The target is a transcriptional regulator from Nostocales; the stretch shown may be one domain of it.

Target sequence: MAQNIGIEPMHPREFKKIHDTPIYLMHRLSGYPQATITHWLADESSTRYRQPKQHVLNHFGAIHRLLSSI

Starting nanobody, numbered straight along the chain: QVQLQESGGGLVQAGGSLRVSCAASGRDSNVLVMAWFRQAPGKEREFLAAMVTARVKEYGDSVRGRFTISRDYAKNSVDLQLDGLRPEDTAVYYCAASDGLFRLNREENYEYWGQGTQVTVSS

Co-folded model of the target and the binder:
Amino acid sequence: MAQNIGIEPMHPREFKKIHDTPIYLMHRLSGYPQATITHWLADESSTRYRQPKQHVLNHFGAIHRLLSSI
Amino acid sequence: QVQLQESGGGLVQAGGSLRVSCAASGRDSNVLVMAWFRQAPGKEREFLAAMVTARVKEYGDSVRGRFTISRDYAKNSVDLQLDGLRPEDTAVYYCAASDGLFRLNREENYEYWGQGTQVTVSS
């Protein structure tokens, strides 16, 4: 890890599990389209699944940290 | 464009419990934050509780441990369970909502407000 600033990456599935949030709220918090979030939340064996890129994991990690600091 | 309607207020004896509810309706009623405030006669409006997610809730100091906020995202509603009520909890209880993520306990950060529901606690 080139820099440790205390933000851990977080998969959108883990974010939804921790916060118990509907997809529309994940959209409001992140700005990602609901359809895109739906693909990230699909079962990994499903043809509908899209693996989030690293910047998405970093983004949800940052949102989680921001929400934890309110 | 977002309308908030409170319900569930009434008269209750000290030590009792009451549940107030607030429903959001209208265009774009899927708000980011829902909150509760109250105002007693002659006093400033007081923050009670706010909720963003199941893990992101804030309570005012005077009600921590006695009041519980919950949201039903499917119904676009927020409830406040009022337990251990005291005569000093007598007030008009207001629902508030925001599409921004700012300090949750500041009334100026909320764009939408209900008309309020009266809660009266007798001794």

Every structure and every binding effect described here was computed by models, and none has been tested in the laboratory.

## Variant 1: G100A

This mutation sat in CDR3, the third binding loop. G100 had no lasting contact with the target, so the change added one methyl group near the interface rather than in it.

What was modeled here was G100A, and it appeared to enhance binding to the target. It became the new parent sequence. A100 still touched nothing on the target. Nearby, L32 settled against R28 of the target, while L101 loosened from L67 and I70. These mixed shifts don't explain the gain; alanine is less flexible than glycine, which may have steadied the loop.

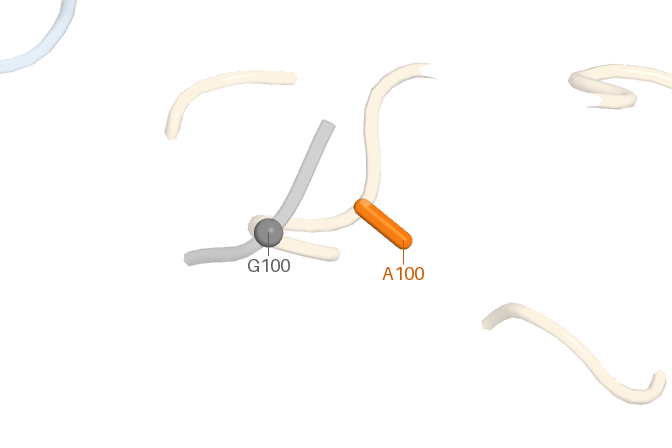
G100A in close-up, with the old side chain in gray and the new one in orange; no target residue (blue) lies close enough to be drawn. Each close-up shows one of several predicted models, with close polar atoms joined by dashes; the description keeps to bonds found in a majority of the models.

## Variant 2: N30D and D99E

N30, in CDR1, lay against the target's Y24 and made a hydrogen bond from its backbone to R28. D99, in CDR3, held the same R28 through a salt bridge. The variant made N30 acidic and lengthened the acid at 99 by one carbon.

The pair appeared strongly detrimental to predicted binding, and the parent sequence was kept. D30 preserved both of N30's contacts, but E99 made only slight contact with R28. The likelier cause is that lost salt bridge, since a longer acid need not fit where a shorter one did, though the two mutations were not separated.

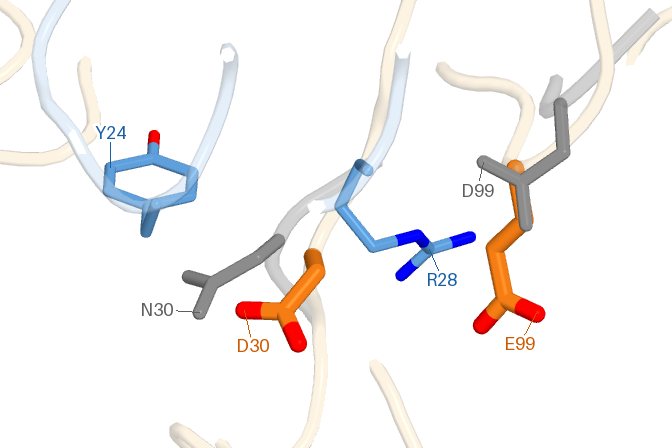
N30D and D99E near target residues Y24 and R28.

## Variant 3: R55K and L101Y

R55, in CDR2, rested on the target's I18 and H19. L101, in CDR3, made light contact with L29, L67 and I70. The first mutation kept a positive charge; the second put a large aromatic ring in place of an aliphatic side chain.

Owing to R55K and L101Y together, the complex was predicted to weaken, and the parent sequence stayed. K55 covered the same two residues, and Y101 touched more of the target than leucine had, reaching L29, L66, L67 and I70. The contacts therefore don't account for the loss. The bulkier tyrosine may have carried a cost that its extra contacts didn't repay.

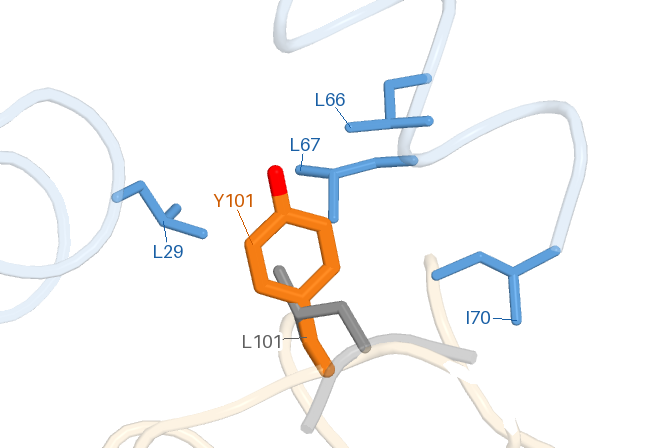
L101Y beside target residues L29, L66, L67 and I70.

## Variant 4: D99I

Here D99 was changed alone. Its salt bridge to R28 was replaced by an uncharged, branched aliphatic side chain.

D99I was predicted to be unfavorable for binding, and it was not carried forward. I99 still lay against R28, and L32, L101 and L104 picked up contacts with L25 or I70. Those greasy contacts apparently didn't make up for the missing charge pair, a reasonable inference because an isoleucine cannot neutralize an arginine.

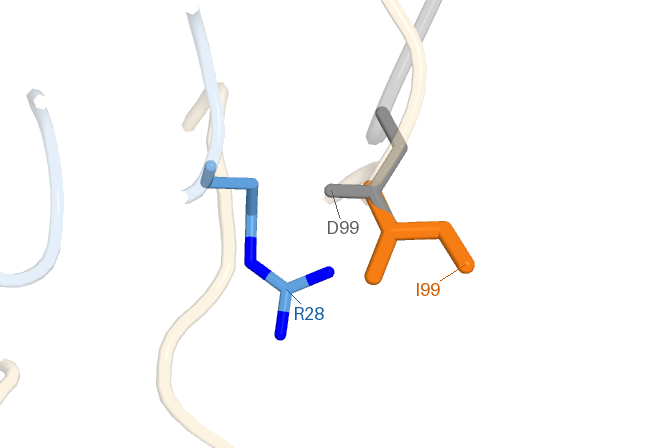
D99I facing target residue R28.

## Variant 5: N30D and T53V

N30D returned, this time with T53V in CDR2. T53 made a hydrogen bond to H19 and rested on H19 and T21. Valine is close to threonine in size but has no hydroxyl group.

After N30D and T53V, the binder was expected to show a large loss in affinity relative to the parent sequence, which was retained. D30 kept its backbone bond and gained a salt bridge with R28. V53 still covered H19 and T21 but lost the hydrogen bond. That loss is the plainest candidate for the cause, although the pairing leaves it unproven.

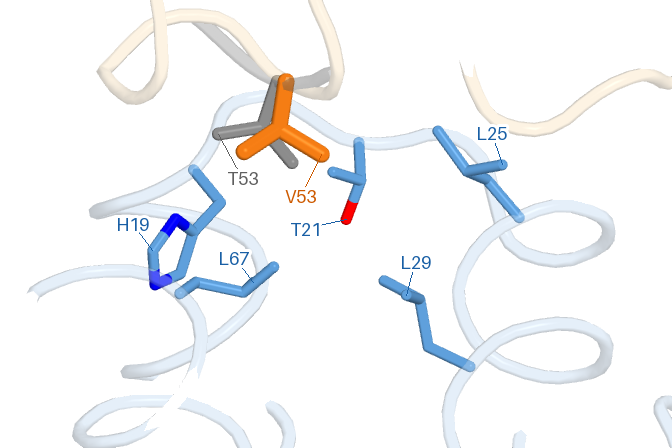
T53V among target residues H19, T21, L25, L29 and L67.

## Variant 6: L101P

L101 was now tested alone, with proline replacing the leucine that lightly touched L29, L67 and I70.

What was modeled was L101P, and it appeared to impair binding to the target, so the parent sequence remained. P101 kept no lasting contact, and Y73, a framework residue, drew away from Y24. Proline is smaller than leucine and stiffens the backbone, which may have cost the loop its hold on this greasy patch.

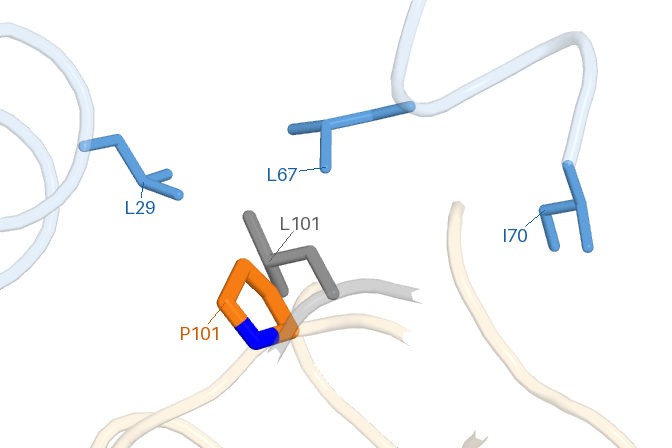
L101P near target residues L29, L67 and I70.

## Variant 7: L32I and E58Q

L32, in CDR1, lay against R28 and L29. E58, at the edge of CDR2, had no lasting contact. One mutation moved a branch point within an aliphatic side chain; the other removed a negative charge.

The pair appeared beneficial to predicted binding and was carried forward as the new parent sequence. I32 kept the contacts with R28 and L29, Q58 still touched nothing, and L101 regained L67. That single added contact is only a partial explanation. Isoleucine's similar size and greasiness fit with the site being undisturbed, but credit can't be divided between the two mutations.

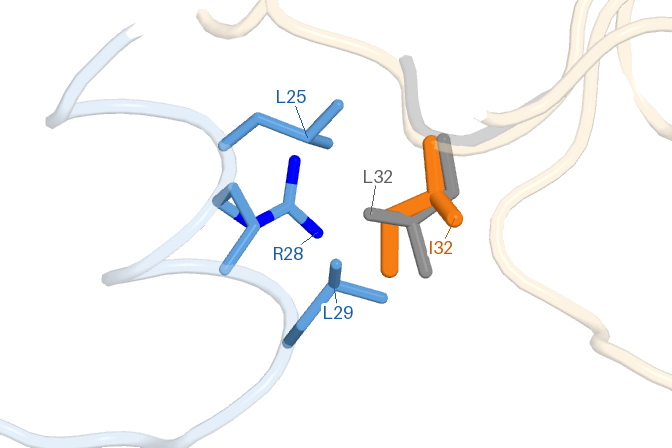
L32I against target residues L25, R28 and L29.

## Variant 8: D28T and V56A

D28, in CDR1, had no lasting contact with the target. V56, in CDR2, rested on L67 and I70. The variant removed a charge at one position and trimmed a side chain at the other.

Owing to D28T and V56A, the complex was predicted to strengthen, and the variant became the parent sequence. A56 kept L67 but gave up I70. T28 lightly touched Y24, and S29 moved onto it, while N30 and Y73 let it go. D99 exchanged its salt bridge with R28 for a backbone hydrogen bond. The contacts pull both ways; the smaller alanine may have relieved some crowding, but that is a guess.

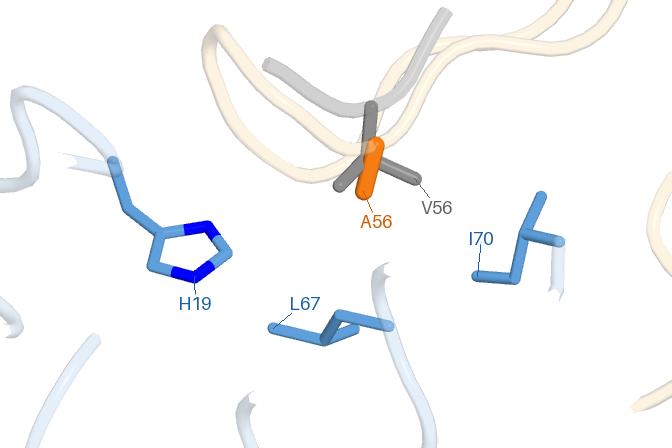
V56A near target residues H19, L67 and I70.

## Variant 9: I32P and T53D

I32 lay against R28, and T53 held H19 by a hydrogen bond while also covering T21. The mutations put a rigid proline in CDR1 and an acid in CDR2.

The combination was predicted to be highly unfavorable for binding, and the parent sequence was kept. The model found no dependable placement for the altered binder, so its contacts can't be read. Proline's rigidity and aspartate's charge are both plausible culprits.

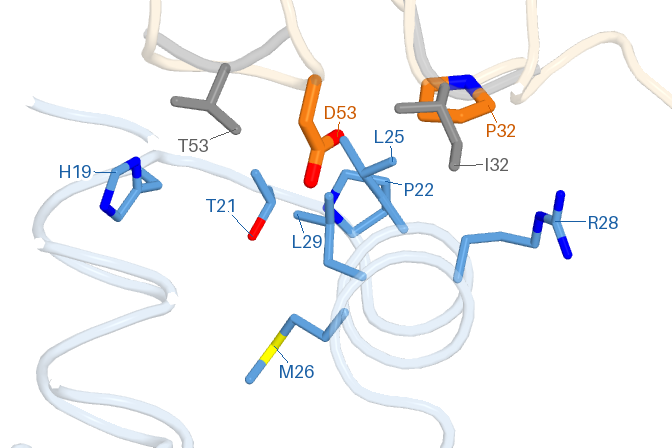
I32P and T53D laid onto the parent's pose, near target residues H19, T21, P22, L25, M26, R28 and L29.

## Variant 10: N30Q and D99P

In this parent, N30 and D99 each reached R28 through a backbone hydrogen bond. The mutations lengthened one side chain and replaced the other with proline.

After N30Q and D99P, the binder was expected to show affinity on par with the parent sequence, which stayed in place. Q30 and P99 both kept their backbone bonds to R28. That may be why little changed, since such bonds do not depend directly on the side chain.

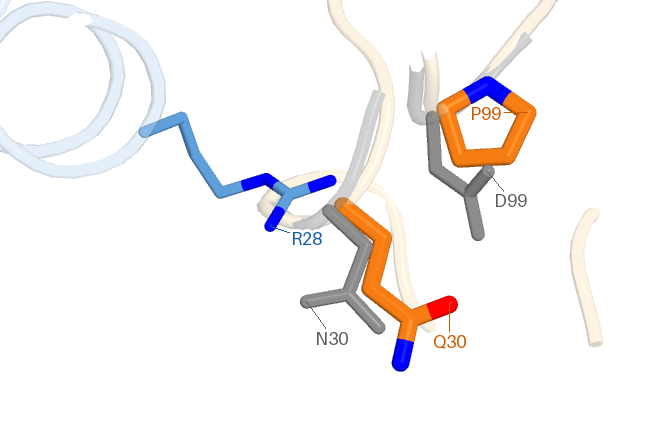
N30Q and D99P around target residue R28.

## Variant 11: N30E and I32V

N30 still offered its backbone bond to R28, and I32 lay against the same arginine. The variant placed an acid at 30 and shortened the aliphatic side chain at 32 by one carbon.

What was modeled was N30E with I32V, and the two appeared to leave binding to the target unaffected. The parent sequence was not replaced. E30 made only slight contact with R28, while V32 stayed against it. Valine, still branched and greasy, probably serves much as isoleucine does.

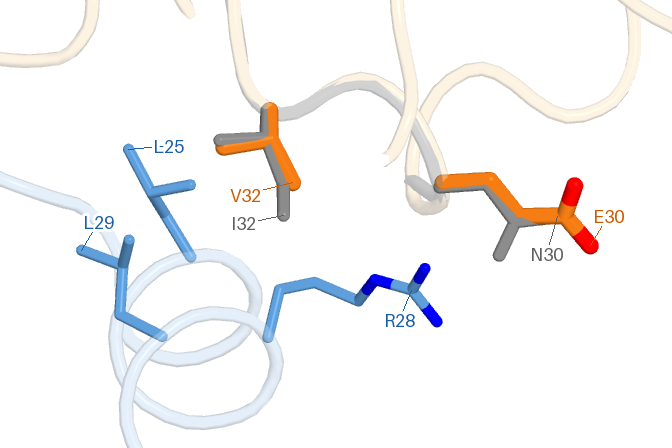
N30E and I32V near target residues L25, R28 and L29.

## Variant 12: I32V and R55A

I32V was tried again, now with R55A. R55 covered I18 and H19, and alanine removed nearly all of its side chain and its charge.

The pair appeared inconsequential for predicted binding, so the parent sequence was kept. A55 still met I18 and H19. V32 lightly touched L25, R28 and L29, and N30 lost its backbone bond to R28. Arginine's length and charge seem not to be needed at 55.

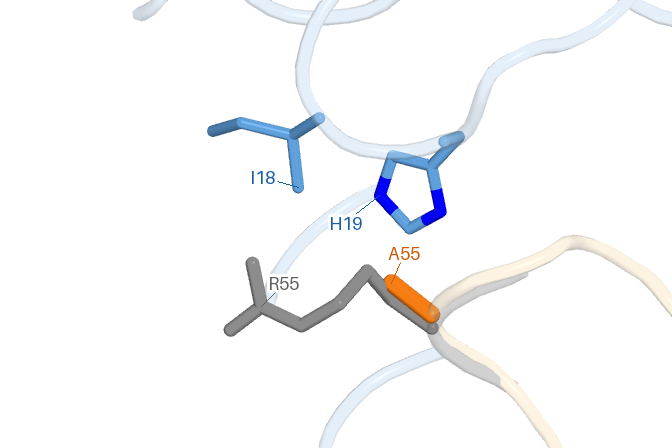
R55A over target residues I18 and H19.

## Variant 13: R55Y and Q58Y

Both positions lie in CDR2. R55 covered I18 and H19, and Q58 made slight contact with I70. Each received a large aromatic ring.

Owing to R55Y and Q58Y, the complex was predicted to weaken greatly, and the variant was dropped. Yet the contacts grew: Y55 reached I18, H19, H64 and S68, while Y58 lay on I70 and its side chain hydrogen-bonded to the backbone of L67. The contacts don't explain the loss. Two bulky rings may have strained the loop or its fit.

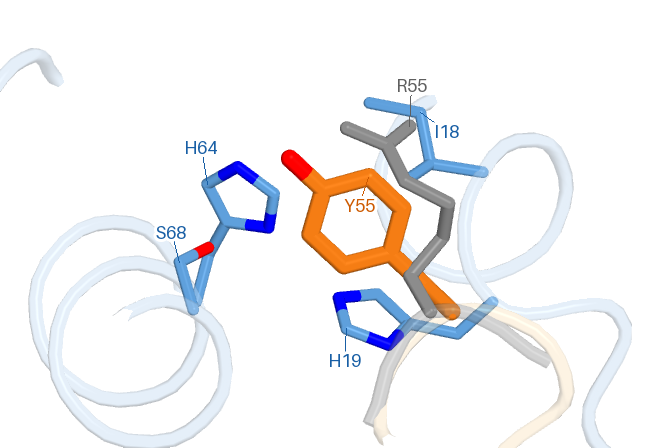
R55Y among target residues I18, H19, H64 and S68.

## Variant 14: I32E

This variant isolated position 32. The aliphatic side chain resting on R28 gave way to a negatively charged one.

I32E was predicted to be unfavorable for binding, and the parent sequence remained. E32 did form a salt bridge with R28, but S29 lost its contact with Y24. The new charge pair may not have repaid the cost of placing an acid where a greasy side chain had been.

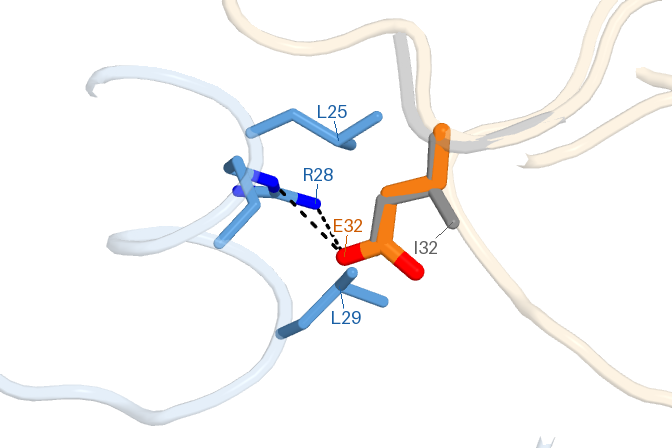
I32E near target residues L25, R28 and L29.

## Variant 15: A54K and R55V

A54 and H19 were joined backbone to backbone by a hydrogen bond, and R55 covered I18 and H19. The variant added a long, positively charged side chain at 54 and removed one at 55.

After A54K and R55V, the binder was expected to show parity in affinity with the parent sequence, which was retained. K54 kept the backbone pairing and also reached D20, while V55 covered the same residues as arginine. Lysine's positive charge suits an acidic neighbor, but no net benefit was predicted.

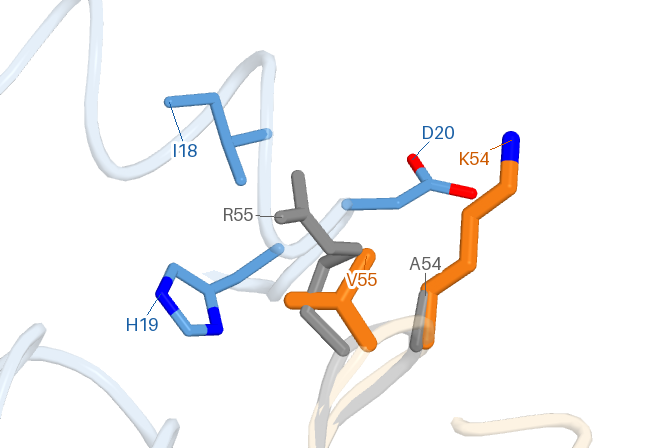
A54K and R55V beside target residues I18, H19 and D20.

## Variant 16: S29A and R55P

S29, in CDR1, rested on Y24, and R55 on I18 and H19. The mutations removed a hydroxyl group and introduced a proline.

What was modeled was S29A with R55P, and binding appeared unaffected, so the parent sequence stayed. A29 still met Y24, and P55 still met I18 and H19. The small side chains probably fill these places well enough.

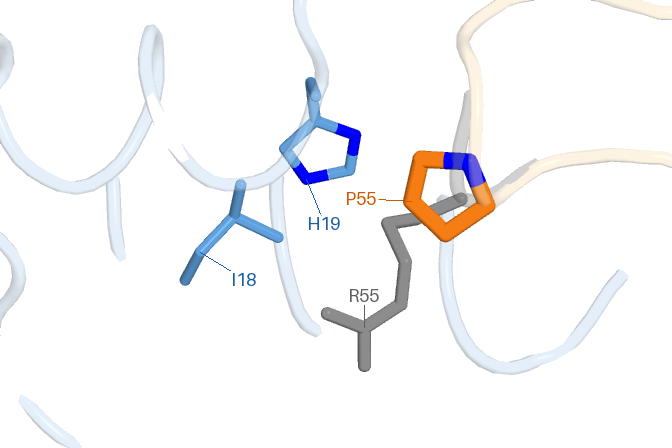
R55P over target residues I18 and H19.

## Variant 17: A54G and R55K

A54 again contributed its backbone pairing with H19, and R55 its cover of I18 and H19. The variant removed a methyl group at 54 and kept a positive charge at 55.

The pair appeared strongly detrimental to predicted binding and was not adopted. G54 kept the backbone bond, and K55 kept both neighbors, so the contacts offer no explanation. Glycine's added flexibility may have loosened the loop.

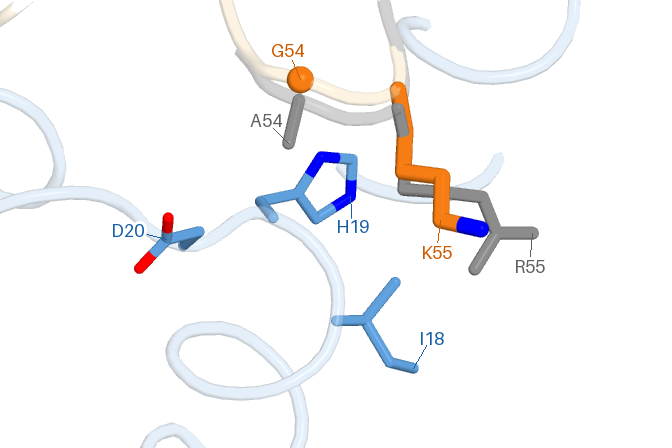
A54G and R55K near target residues I18, H19 and D20.

## Variant 18: I32T and R55L

I32 lay against R28, and R55 covered I18 and H19. Position 32 became smaller and more polar, and position 55 became aliphatic.

Owing to I32T and R55L, the complex was predicted to weaken, and the parent sequence was kept. L55 held the same two residues, but T32 shifted to L25. N30 and D99 lost their backbone bonds to R28, though D99 regained its salt bridge. Threonine's polarity may suit position 32 poorly.

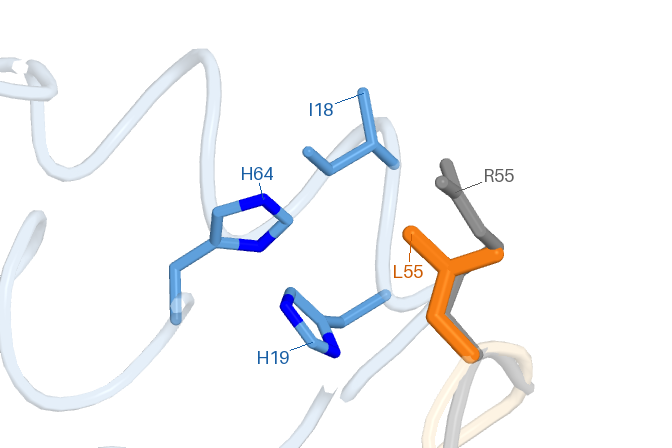
R55L near target residues I18, H19 and H64.

## Variant 19: T53L and Q58L

T53 held H19 by a hydrogen bond and also covered T21, while Q58 lightly touched I70. Both became leucine.

The two mutations were predicted to be highly unfavorable for binding, and the parent sequence stood. No dependable placement emerged, so the new contacts are unknown. Leucine cannot replace threonine's hydrogen bond, which may be part of the reason.

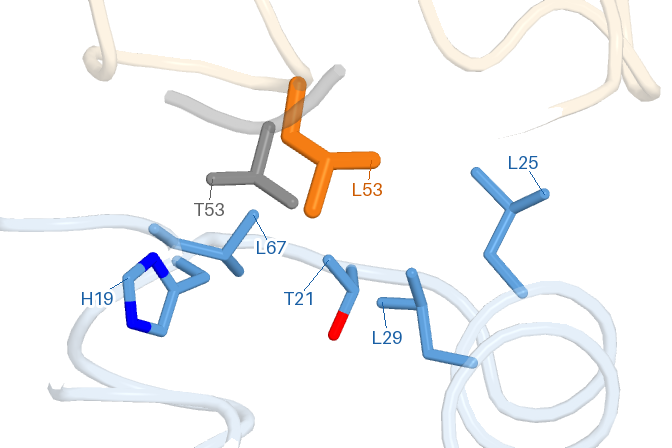
T53L among target residues H19, T21, L25, L29 and L67.

## The best design

The best design overall was the parent sequence set by D28T and V56A. It also carries G100A, L32I and E58Q, and it was predicted to bind far better than the starting nanobody.

Best sequence: QVQLQESGGGLVQAGGSLRVSCAASGRTSNVIVMAWFRQAPGKEREFLAAMVTARAKQYGDSVRGRFTISRDYAKNSVDLQLDGLRPEDTAVYYCAASDALFRLNREENYEYWGQGTQVTVSS

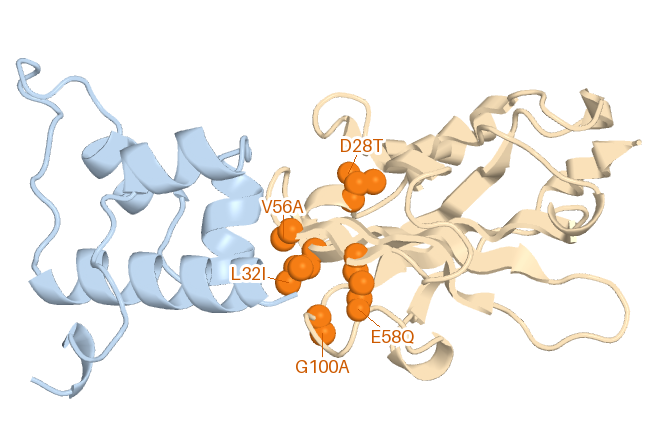
The whole complex, with the target in pale blue, the binder in pale orange and the side chains that differ from the start as orange spheres.

## What this target wants from a binder

The predictions favor a CDR2 that grips H19. Threonine at 53 supplies a hydrogen bond and a compact surface; valine, aspartate and leucine there all came in variants that fell sharply, though never alone. Position 54 pairs through its backbone, and it tolerated lysine better than glycine, with partner mutations clouding the comparison. Position 55 needs only modest cover over I18 and H19: alanine, valine and proline were tolerated, while lysine, leucine and tyrosine appeared only in losing pairs.

Around R28, position 32 favors a branched aliphatic side chain. Isoleucine came with a gain and valine with parity, whereas glutamate alone was harmful despite its salt bridge. At 99, aspartate was clearly better than isoleucine while it paired with R28. Once that contact ran through the backbone, proline was tolerated alongside N30Q. Position 30 accepted glutamine or glutamate, but aspartate came only in variants that lost heavily.

Near L67 and I70, small alanine at 56 accompanied a gain, and leucine at 101 is safer than proline. Alanine at 100 helped by itself without touching the target. Bulky residues at 58 are best avoided, though they too were tested only in pairs. The broader lesson is that more contacts, or a new salt bridge, did not reliably mean stronger predicted binding.